The target is a DinB-like domain-containing protein from Spirochaetota, possibly just one domain of it. Its site spans helices and loops, mixing aromatic and methionine side chains with acidic and other polar ones.

Target sequence: MAKKSGMRELLAYQLAGHGAHISFAAAVKDFPLELAGRRVPHLEHTAWGLVYHLRIAQWDMLEYARGGEHESLPYPSGYWPKTDGPRDAQEWEQAVRGFGRDLKALQRMVLDPQRDLYAPLRPDSDWSLLQQATMVLDHNAYHVGQLVDLRMLLEVPVRDW

The binder is a 124-residue nanobody, numbered sequentially rather than by an antibody scheme, and it starts as: QVQLQESGGGLVQAGGSLRLSCATSTHLSNIKLMAWFRQAPGKEREFVAVLLLYNGAKDYANSVKNRFTISRDNAKNTVYLQMNSLKPEDTAVYYCAAANHIGSSVGPEEFDNWGQGTQVTVSS

Folding the sequences together gives this model.
């Protein structure tokens, strides 16, 4: 590119996992489900805890940005699972797929030229789409980093990253 | 540094209502979490309610669910605690607290800034 990419393209590129650090998709790839609920001493969250939280928090931020009817969950309890592991493989797979779907929807939203990146998302908020997209980037990077370290402690490190 | 100022405390009969206010020195958009805690004489400070400011998510201690409501007014940079159906057990100093980070819990250690407190006394 002879000129820098615009703000929208940069946001979408970063959301797609082209930042400095590993993506969610790479961090969960080939995770052995029998370890999803394994507690590690001194760590607050299991792999399922982190995957569930990443899924729900991103979903919540996306739905808030859509501007329709959206009921927030109880904080913090609604943003973390009640159990250490998923009920079954389907629950894990649904969380992983749901995260990916919602991430792509957010990428499309920030690329949409009809969306004003700087306008408030809702009438009673100063919070913009730009702020929401950067919050998703920040939140995803933080918890994906925790998941990478957790995988190392569980002796199933991320490979090929 | 965010400054927090509580008001609205006082003496009220059991079954009555009060609304506490917490005015902040900055726009609420600069704050991630606001919470109310309370401390009765001889007891530890306990969680009452929390509000996640960017989306309005909230939660309450079980002892106050369905009686207390946390809310905000962005134009006034103020967070409220509406307390209904008050009981003598609600007697305490009430503190508002703010944090610029989001965690997995709502303990007092998660909050960076605290108000001075306002007394609520519920008589039988």
């Amino acid at each position: 590119m002879a000129k820098k990419s615009g703000m929208r393209e940069l946001l979408a590129y970063q959301l797609a996992g082209h930042g400095a650090h590993i993506s969610f998709a790479a961090a969960v790839k080939d995770f052995p489900l029998e370890l999803a609920g394994r507690r590690v001493p001194h760590l607050e969250h299991t792999a399922w805890g982190l995957v569930y939280h990443l899924r729900i928090a991103q979903w919540d931020m996306l739905e808030y940005a859509r501007g329709g009817e959206h009921e927030s969950l109880p904080y913090p309890s609604g943003y973390w699972p009640k159990t250490d592991g998923p009920r079954d493989a389907q629950e894990w797979e649904q969380a992983v797929r749901g995260f990916g779907r919602d991430l792509k929807a957010l990428q499309r939203m920030v690329l949409d030229p009809q969306r004003d990146l700087y306008a408030p998302l809702r009438p009673d908020s100063d919070w913009s789409l730009l702020q929401q997209a950067t919050m998703v980037l920040d939140h995803n990077a933080y918890h994906v980093g925790q998941l990478v370290d957790l995988r190392m402690l569980l002796e199933v490190p991320v490979r090929d990253w | 540094q965010v400054q927090l100022q509580e008001s609205g405390g006082g003496l009220v009969q059991a079954g009555g209502s009060l609304r506490l206010s917490c005015a902040t020195s900055t726009h609420l958009s600069n704050i991630k979490l606001m919470a109310w805690f309370r401390q009765a004489p001889g007891k530890e400070r306990e969680f009452v309610a929390v509000l996640l400011l960017y989306n309005g998510a909230k939660d309450y201690a079980n002892s106050v669910k369905n009686r207390f409501t946390i809310s905000r007014d962005n134009a006034k940079n103020t967070v409220y605690l509406q307390m209904n159906s008050l009981k003598p057990e609600d007697t305490a100093v009430y503190y508002c607290a703010a944090a610029n980070h989001i965690g997995s819990s709502v303990g007092p250690e998660e909050f960076d800034n605290w108000g001075q407190g306002t007394q609520v006394t519920v008589s039988s």

All structures and outcomes here are computed, and none is measured in an experiment.

Binder Asn55, in CDR2, hydrogen-bonds to target Asp60 and Tyr79 and rests against Tyr64. Is Asn55Thr positive, negative or null for affinity?

Prediction: Null, most likely. Threonine keeps the Asp60 bond, touches target Met61 and bonds to Ser72 through its backbone. Neighboring contacts come and go, and the trades appear to cancel.

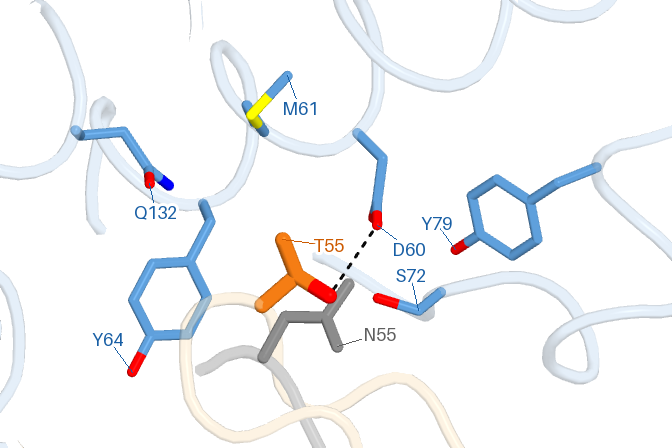
Asn55Thr near target Asp60, Tyr64 and Tyr79, with the old side chain gray, the new one orange and target residues blue. Only one of the repeated predictions is pictured each time, with dashes for its possible hydrogen bonds; a bond that most other predictions lack is treated as absent in the text.

Binder Tyr54 hydrogen-bonds to target Asp60 and, by its backbone, Tyr64, while lying against Met61, Trp127 and Gln132. Does Tyr54Arg improve binding?

Prediction: No, it stays about the same. Arginine makes a salt bridge with Asp60 and still reaches Met61, Trp127 and Gln132, so its long side chain plausibly stands in for the ring.

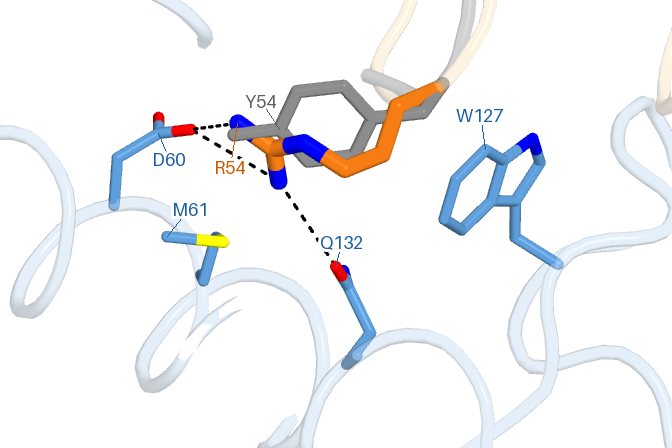
Tyr54Arg with target Asp60, Met61, Trp127 and Gln132.

Binder Val50 sits against target Tyr75. How would a design carrying Val50Leu fare?

Prediction: Likely worse than the running best. No reliable binding pose emerges. Leucine is also hydrophobic, so its extra length may be the problem.

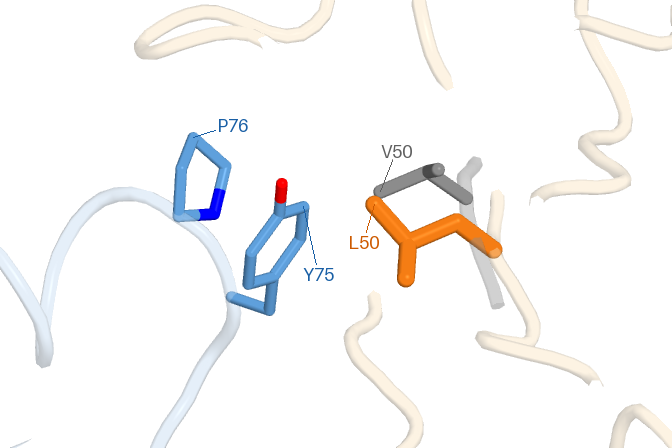
Val50Leu beside target Tyr75 and Pro76.

Binder Ser104 bonds to target Glu44 and touches Trp80. Would Ser104Leu, with Val50Arg at the Tyr75 contact and Asn55Arg at the Asp60 contact, leave binding unaffected?

Prediction: No, binding would drop. The binder cannot be placed with confidence, and this design alone cannot apportion the loss among its mutations.

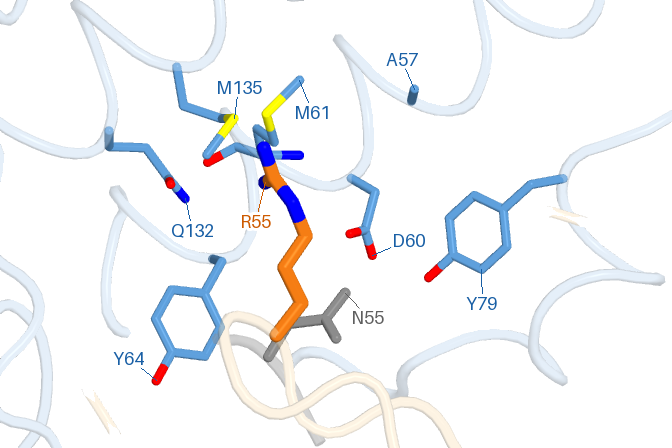
Asn55Arg laid onto the earlier pose, near target Asp60, Tyr64 and Tyr79.

Binder His27 grazes target Asp126, binder Asn55 bonds to target Asp60 and Tyr79, and binder Asp59 meets target Pro74, Tyr75 and Ser77. Do His27Lys, Asn55Phe and Asp59Thr together make a better, worse or equivalent binder?

Prediction: A worse binder, with an uncertain pose. Phenylalanine cannot make asparagine's side-chain hydrogen bonds, though the other mutations may also contribute.

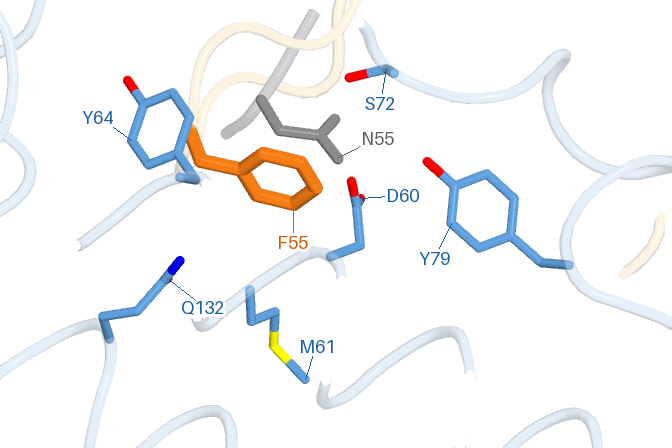
Asn55Phe among target Asp60, Tyr64 and Tyr79.

Is His27Tyr alone, at that glancing contact with target Asp126, positive, negative or null for affinity?

Prediction: Most likely null. Tyrosine finds no lasting partner, suggesting that this CDR1 position contributes little.

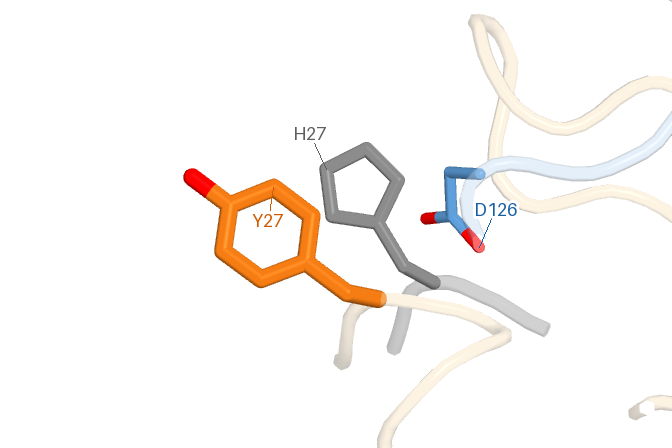
His27Tyr near target Asp126.

Does Val50Arg by itself, replacing the valine against target Tyr75, strengthen binding?

Prediction: No, binding weakens, and no dependable pose is found. Since leucine also loses here, the position seems to need a compact side chain.

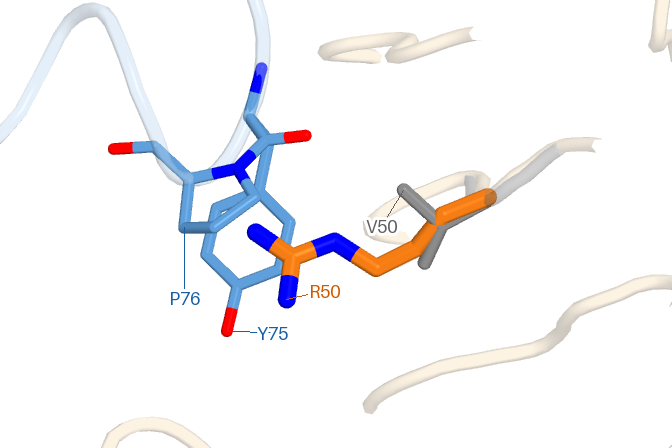
Val50Arg laid onto the earlier pose, beside target Tyr75 and Pro76.

Binder Ser105, in CDR3, only brushes target Pro76. How would Ser105Thr fare?

Prediction: Likely on par with the running best. Threonine skims target Glu44 and Pro76, probably too lightly for its added methyl to matter.

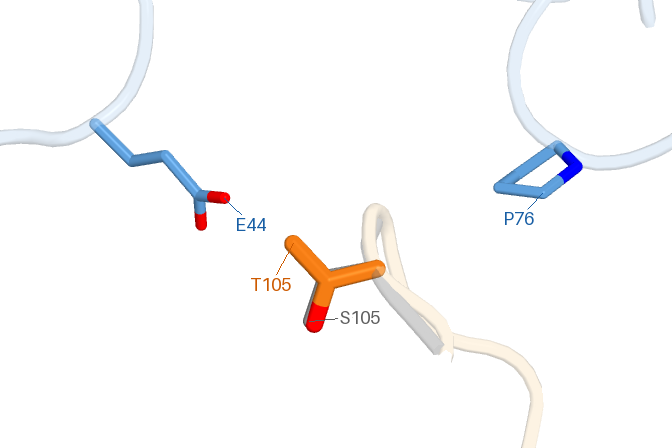
Ser105Thr with target Glu44 and Pro76.

Binder Leu33 and Leu52 both touch target Tyr75, while binder Tyr54 reaches target Asp60 and Trp127. Is it true that combining Leu33Glu, Leu52Phe and Tyr54Trp leaves binding unaffected?

Prediction: No, binding would fall. The pose is unresolved. A charge in a hydrophobic contact or crowding by larger rings could be responsible.

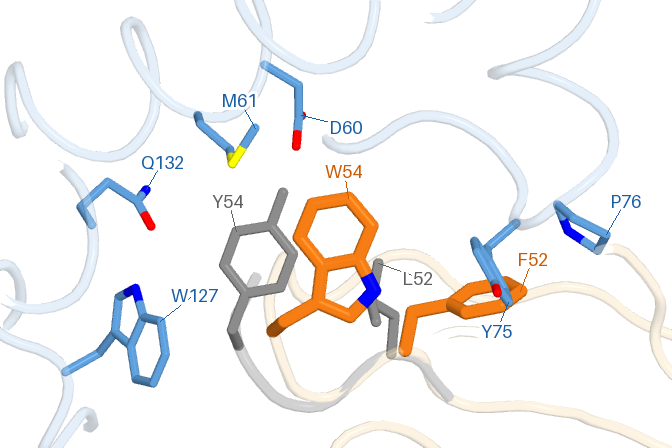
Tyr54Trp and Leu52Phe laid onto the earlier pose, near target Asp60, Tyr75 and Trp127.

Leu33Tyr changes just one of the leucines against target Tyr75. Is this binder better, worse or equivalent?

Prediction: Worse, with no convincing placement. As at binder position 50, there may be little room for extra bulk.

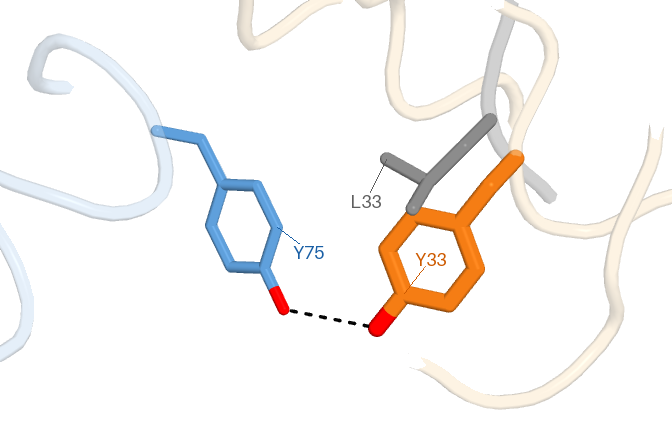
Leu33Tyr beside target Tyr75.

Binder Ile102, in CDR3, also leans on target Tyr75. Is Ile102Phe positive, negative or null for affinity?

Prediction: Positive, most likely. The ring settles against target Met135, whose flexible, sulfur-containing side chain often suits aromatics. That apparently outweighs a lost bond between binder Asp59 and target Ser77. This design replaces the starting one as the running best.

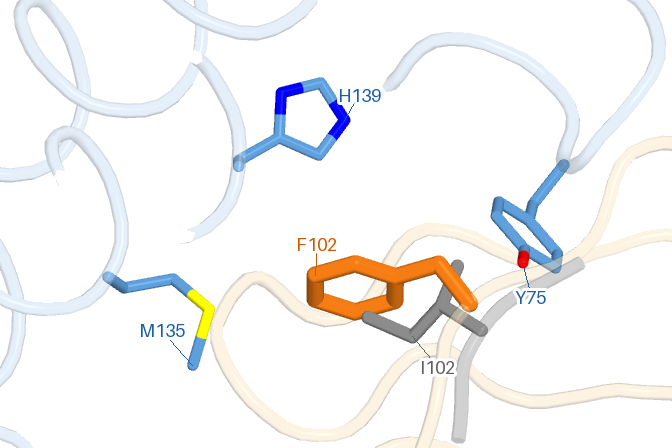
Ile102Phe with target Tyr75, Met135 and His139.

Binder Leu33 touches target Tyr75, and binder Tyr54 and Asn55 both engage target Asp60 and Tyr64. Do Leu33Tyr, Tyr54Leu and Asn55Gly together improve binding?

Prediction: No, binding is far worse, and no trustworthy pose remains. Leu33Tyr is unfavorable alone, and removing both side chains that bond to Asp60 may compound the damage.

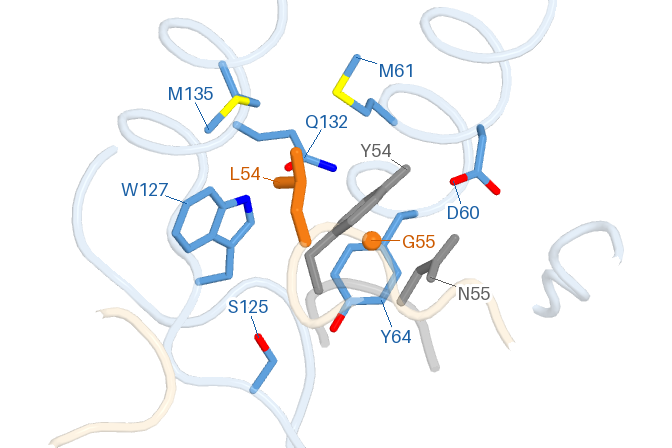
Tyr54Leu and Asn55Gly near target Asp60, Tyr64 and Trp127.

Binder Lys32, in CDR1, lies against target Met135. How would the binder fare with Lys32Leu?

Prediction: Likely better than the running best. Leucine contacts target Trp127, binder Phe102 adds target Met61 and Tyr75, and binder Ser29 meets target Asp126. This hydrophobic patch probably prefers an uncharged partner. Lys32Leu is carried forward with Ile102Phe.

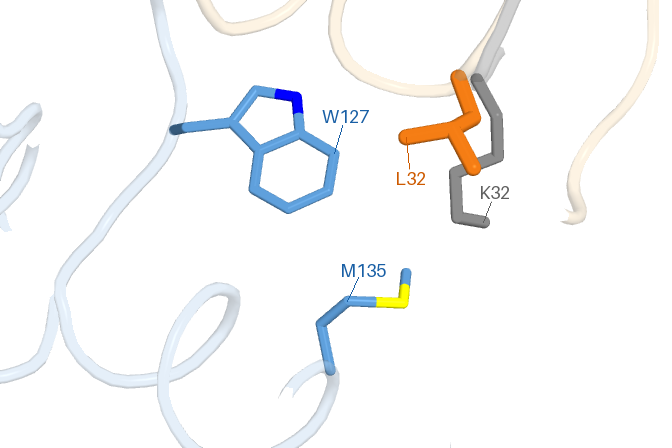
Lys32Leu with target Trp127 and Met135.

Binder Tyr54 and Asn55 still bond to target Asp60, among other contacts, and binder Lys58 pairs backbone to backbone with target Tyr75. Would Tyr54Asn, Asn55Thr and Lys58Thr together leave binding unaffected?

Prediction: No, binding would rise. Asn54 bonds to target Gln132 through both side chain and backbone, Thr55 holds Asp60, and Thr58 keeps the backbone pairing. Binder Ser29 and Ile31 gain contacts with target Trp127, while binder Ser104 releases target Glu44 and Trp80. A smaller residue at 54 may let CDR1 settle closer, though this design isolates no single mutation. All three are kept.

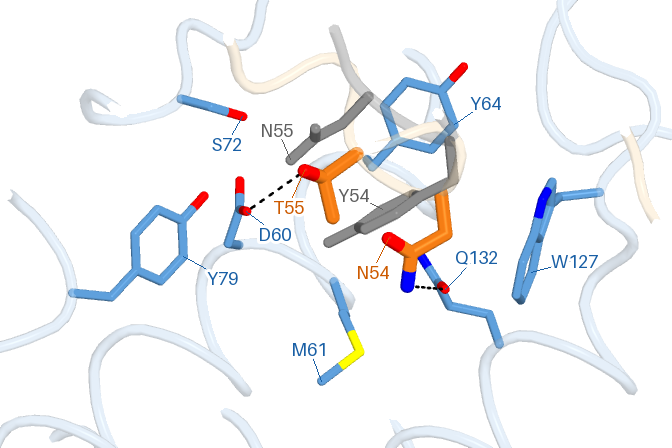
Asn55Thr and Tyr54Asn among target Asp60, Tyr64, Trp127 and Gln132.

Binder Asn54 now bonds to target Gln132 and touches Trp127. Does the reversal Asn54Tyr give a better, worse or equivalent binder?

Prediction: A far worse binder. Tyrosine touches target Met61, Trp127 and Met135, but the side-chain bond to Gln132 goes, and binder Ser29, Ile31 and Leu32 lose their contacts with Trp127. Asn54 therefore matters in this background, perhaps by leaving room for CDR1. Tyr54 alongside Thr55 costs nothing in the starting background, so context seems important.

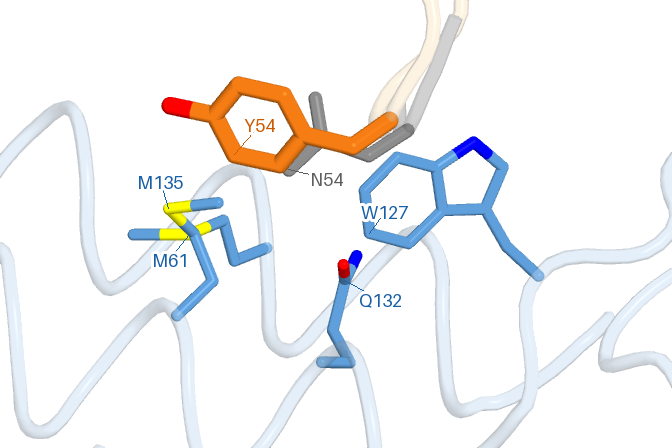
Asn54Tyr with target Met61, Trp127, Gln132 and Met135.

Binder Gly56 makes only faint contact with target Tyr64 and Ser72. Is Gly56Lys positive, negative or null for affinity?

Prediction: Probably null. Lysine lies along Tyr64 and bonds to the backbone of target His70, but it also brings a positive charge near target Arg122, which may cancel the gain. Glycine stays.

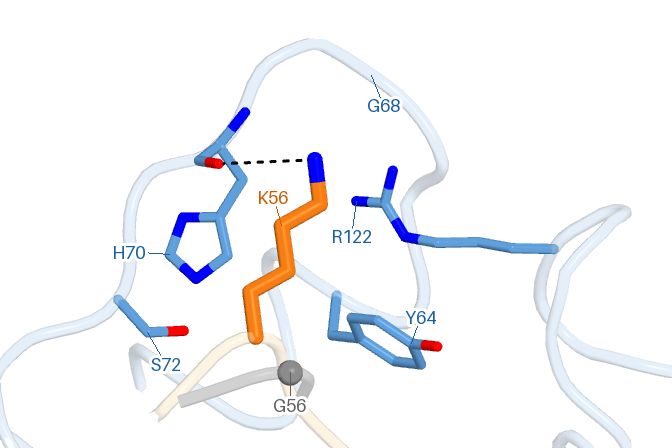
Gly56Lys near target Tyr64, His70, Ser72 and Arg122.

Binder Ser29 rests against target Asp126 and Trp127, and its backbone bonds to Gln131. Does Ser29Asp improve binding?

Prediction: No, it binds worse. Those contacts persist, but the new carboxylate sits close to Asp126, so repulsion is the likely cause.

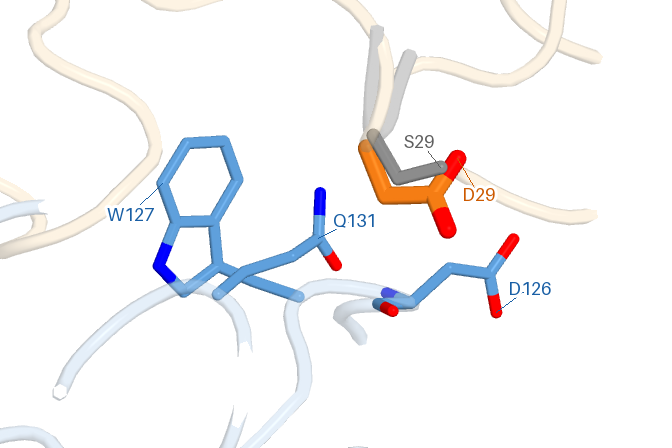
Ser29Asp with target Asp126, Trp127 and Gln131.

Binder Leu32 now touches both target Trp127 and Met135. How would Leu32Gln fare?

Prediction: Likely worse than the running best. Glutamine keeps only Trp127, binder Ile31 loses its backbone bond to that residue, and binder Phe102 leaves target Tyr75. Like lysine, a polar amide seems less suited to this patch than leucine.

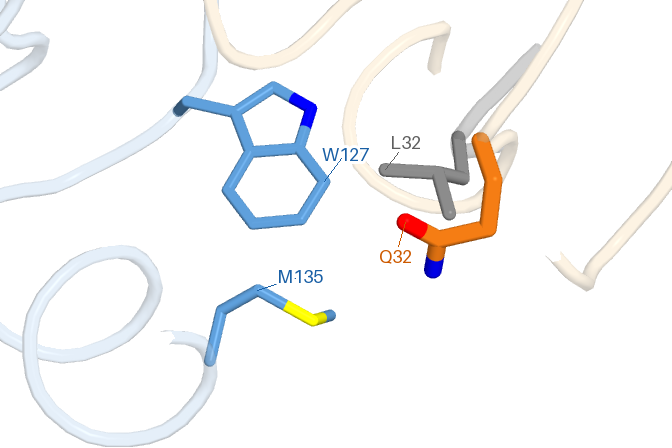
Leu32Gln beside target Trp127 and Met135.

The best design overall carries Lys32Leu, Tyr54Asn, Asn55Thr, Lys58Thr and Ile102Phe. It is predicted to bind far better than the start, with moderate confidence in the modelled interface.

Final sequence: QVQLQESGGGLVQAGGSLRLSCATSTHLSNILLMAWFRQAPGKEREFVAVLLLNTGATDYANSVKNRFTISRDNAKNTVYLQMNSLKPEDTAVYYCAAANHFGSSVGPEEFDNWGQGTQVTVSS

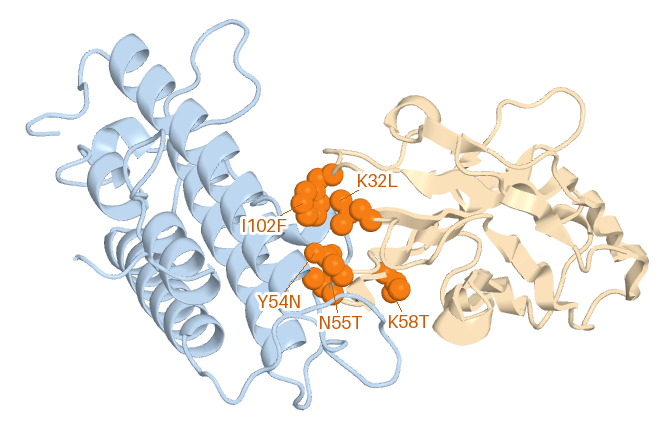
The final complex, with the target pale blue, the binder pale orange and side chains that differ from the start as orange spheres.

What does this target want from a binder? The predictions favor a snug hydrophobic surround for target Tyr75, formed by binder Leu33, Val50 and Leu52, with backbone hydrogen bonds from binder positions 58 and 103. They also favor nonpolar cover nearby: binder Leu32 over target Trp127 and Met135, and binder Phe102 across target Tyr75, Met135 and His139. In that setting, CDR2 does best with small polar side chains, Asn54 for target Gln132 and Thr55 for target Asp60, although neither Thr55 nor Thr58 is shown to help alone.

Binder positions 27, 56 and 105 tolerate the single mutations tried, without predicted gain. The predictions argue against larger side chains at binder positions 33 and 50, polar or charged ones at 32, a negative charge at 29 beside target Asp126, and a return to tyrosine at 54 once CDR1 lies against target Trp127.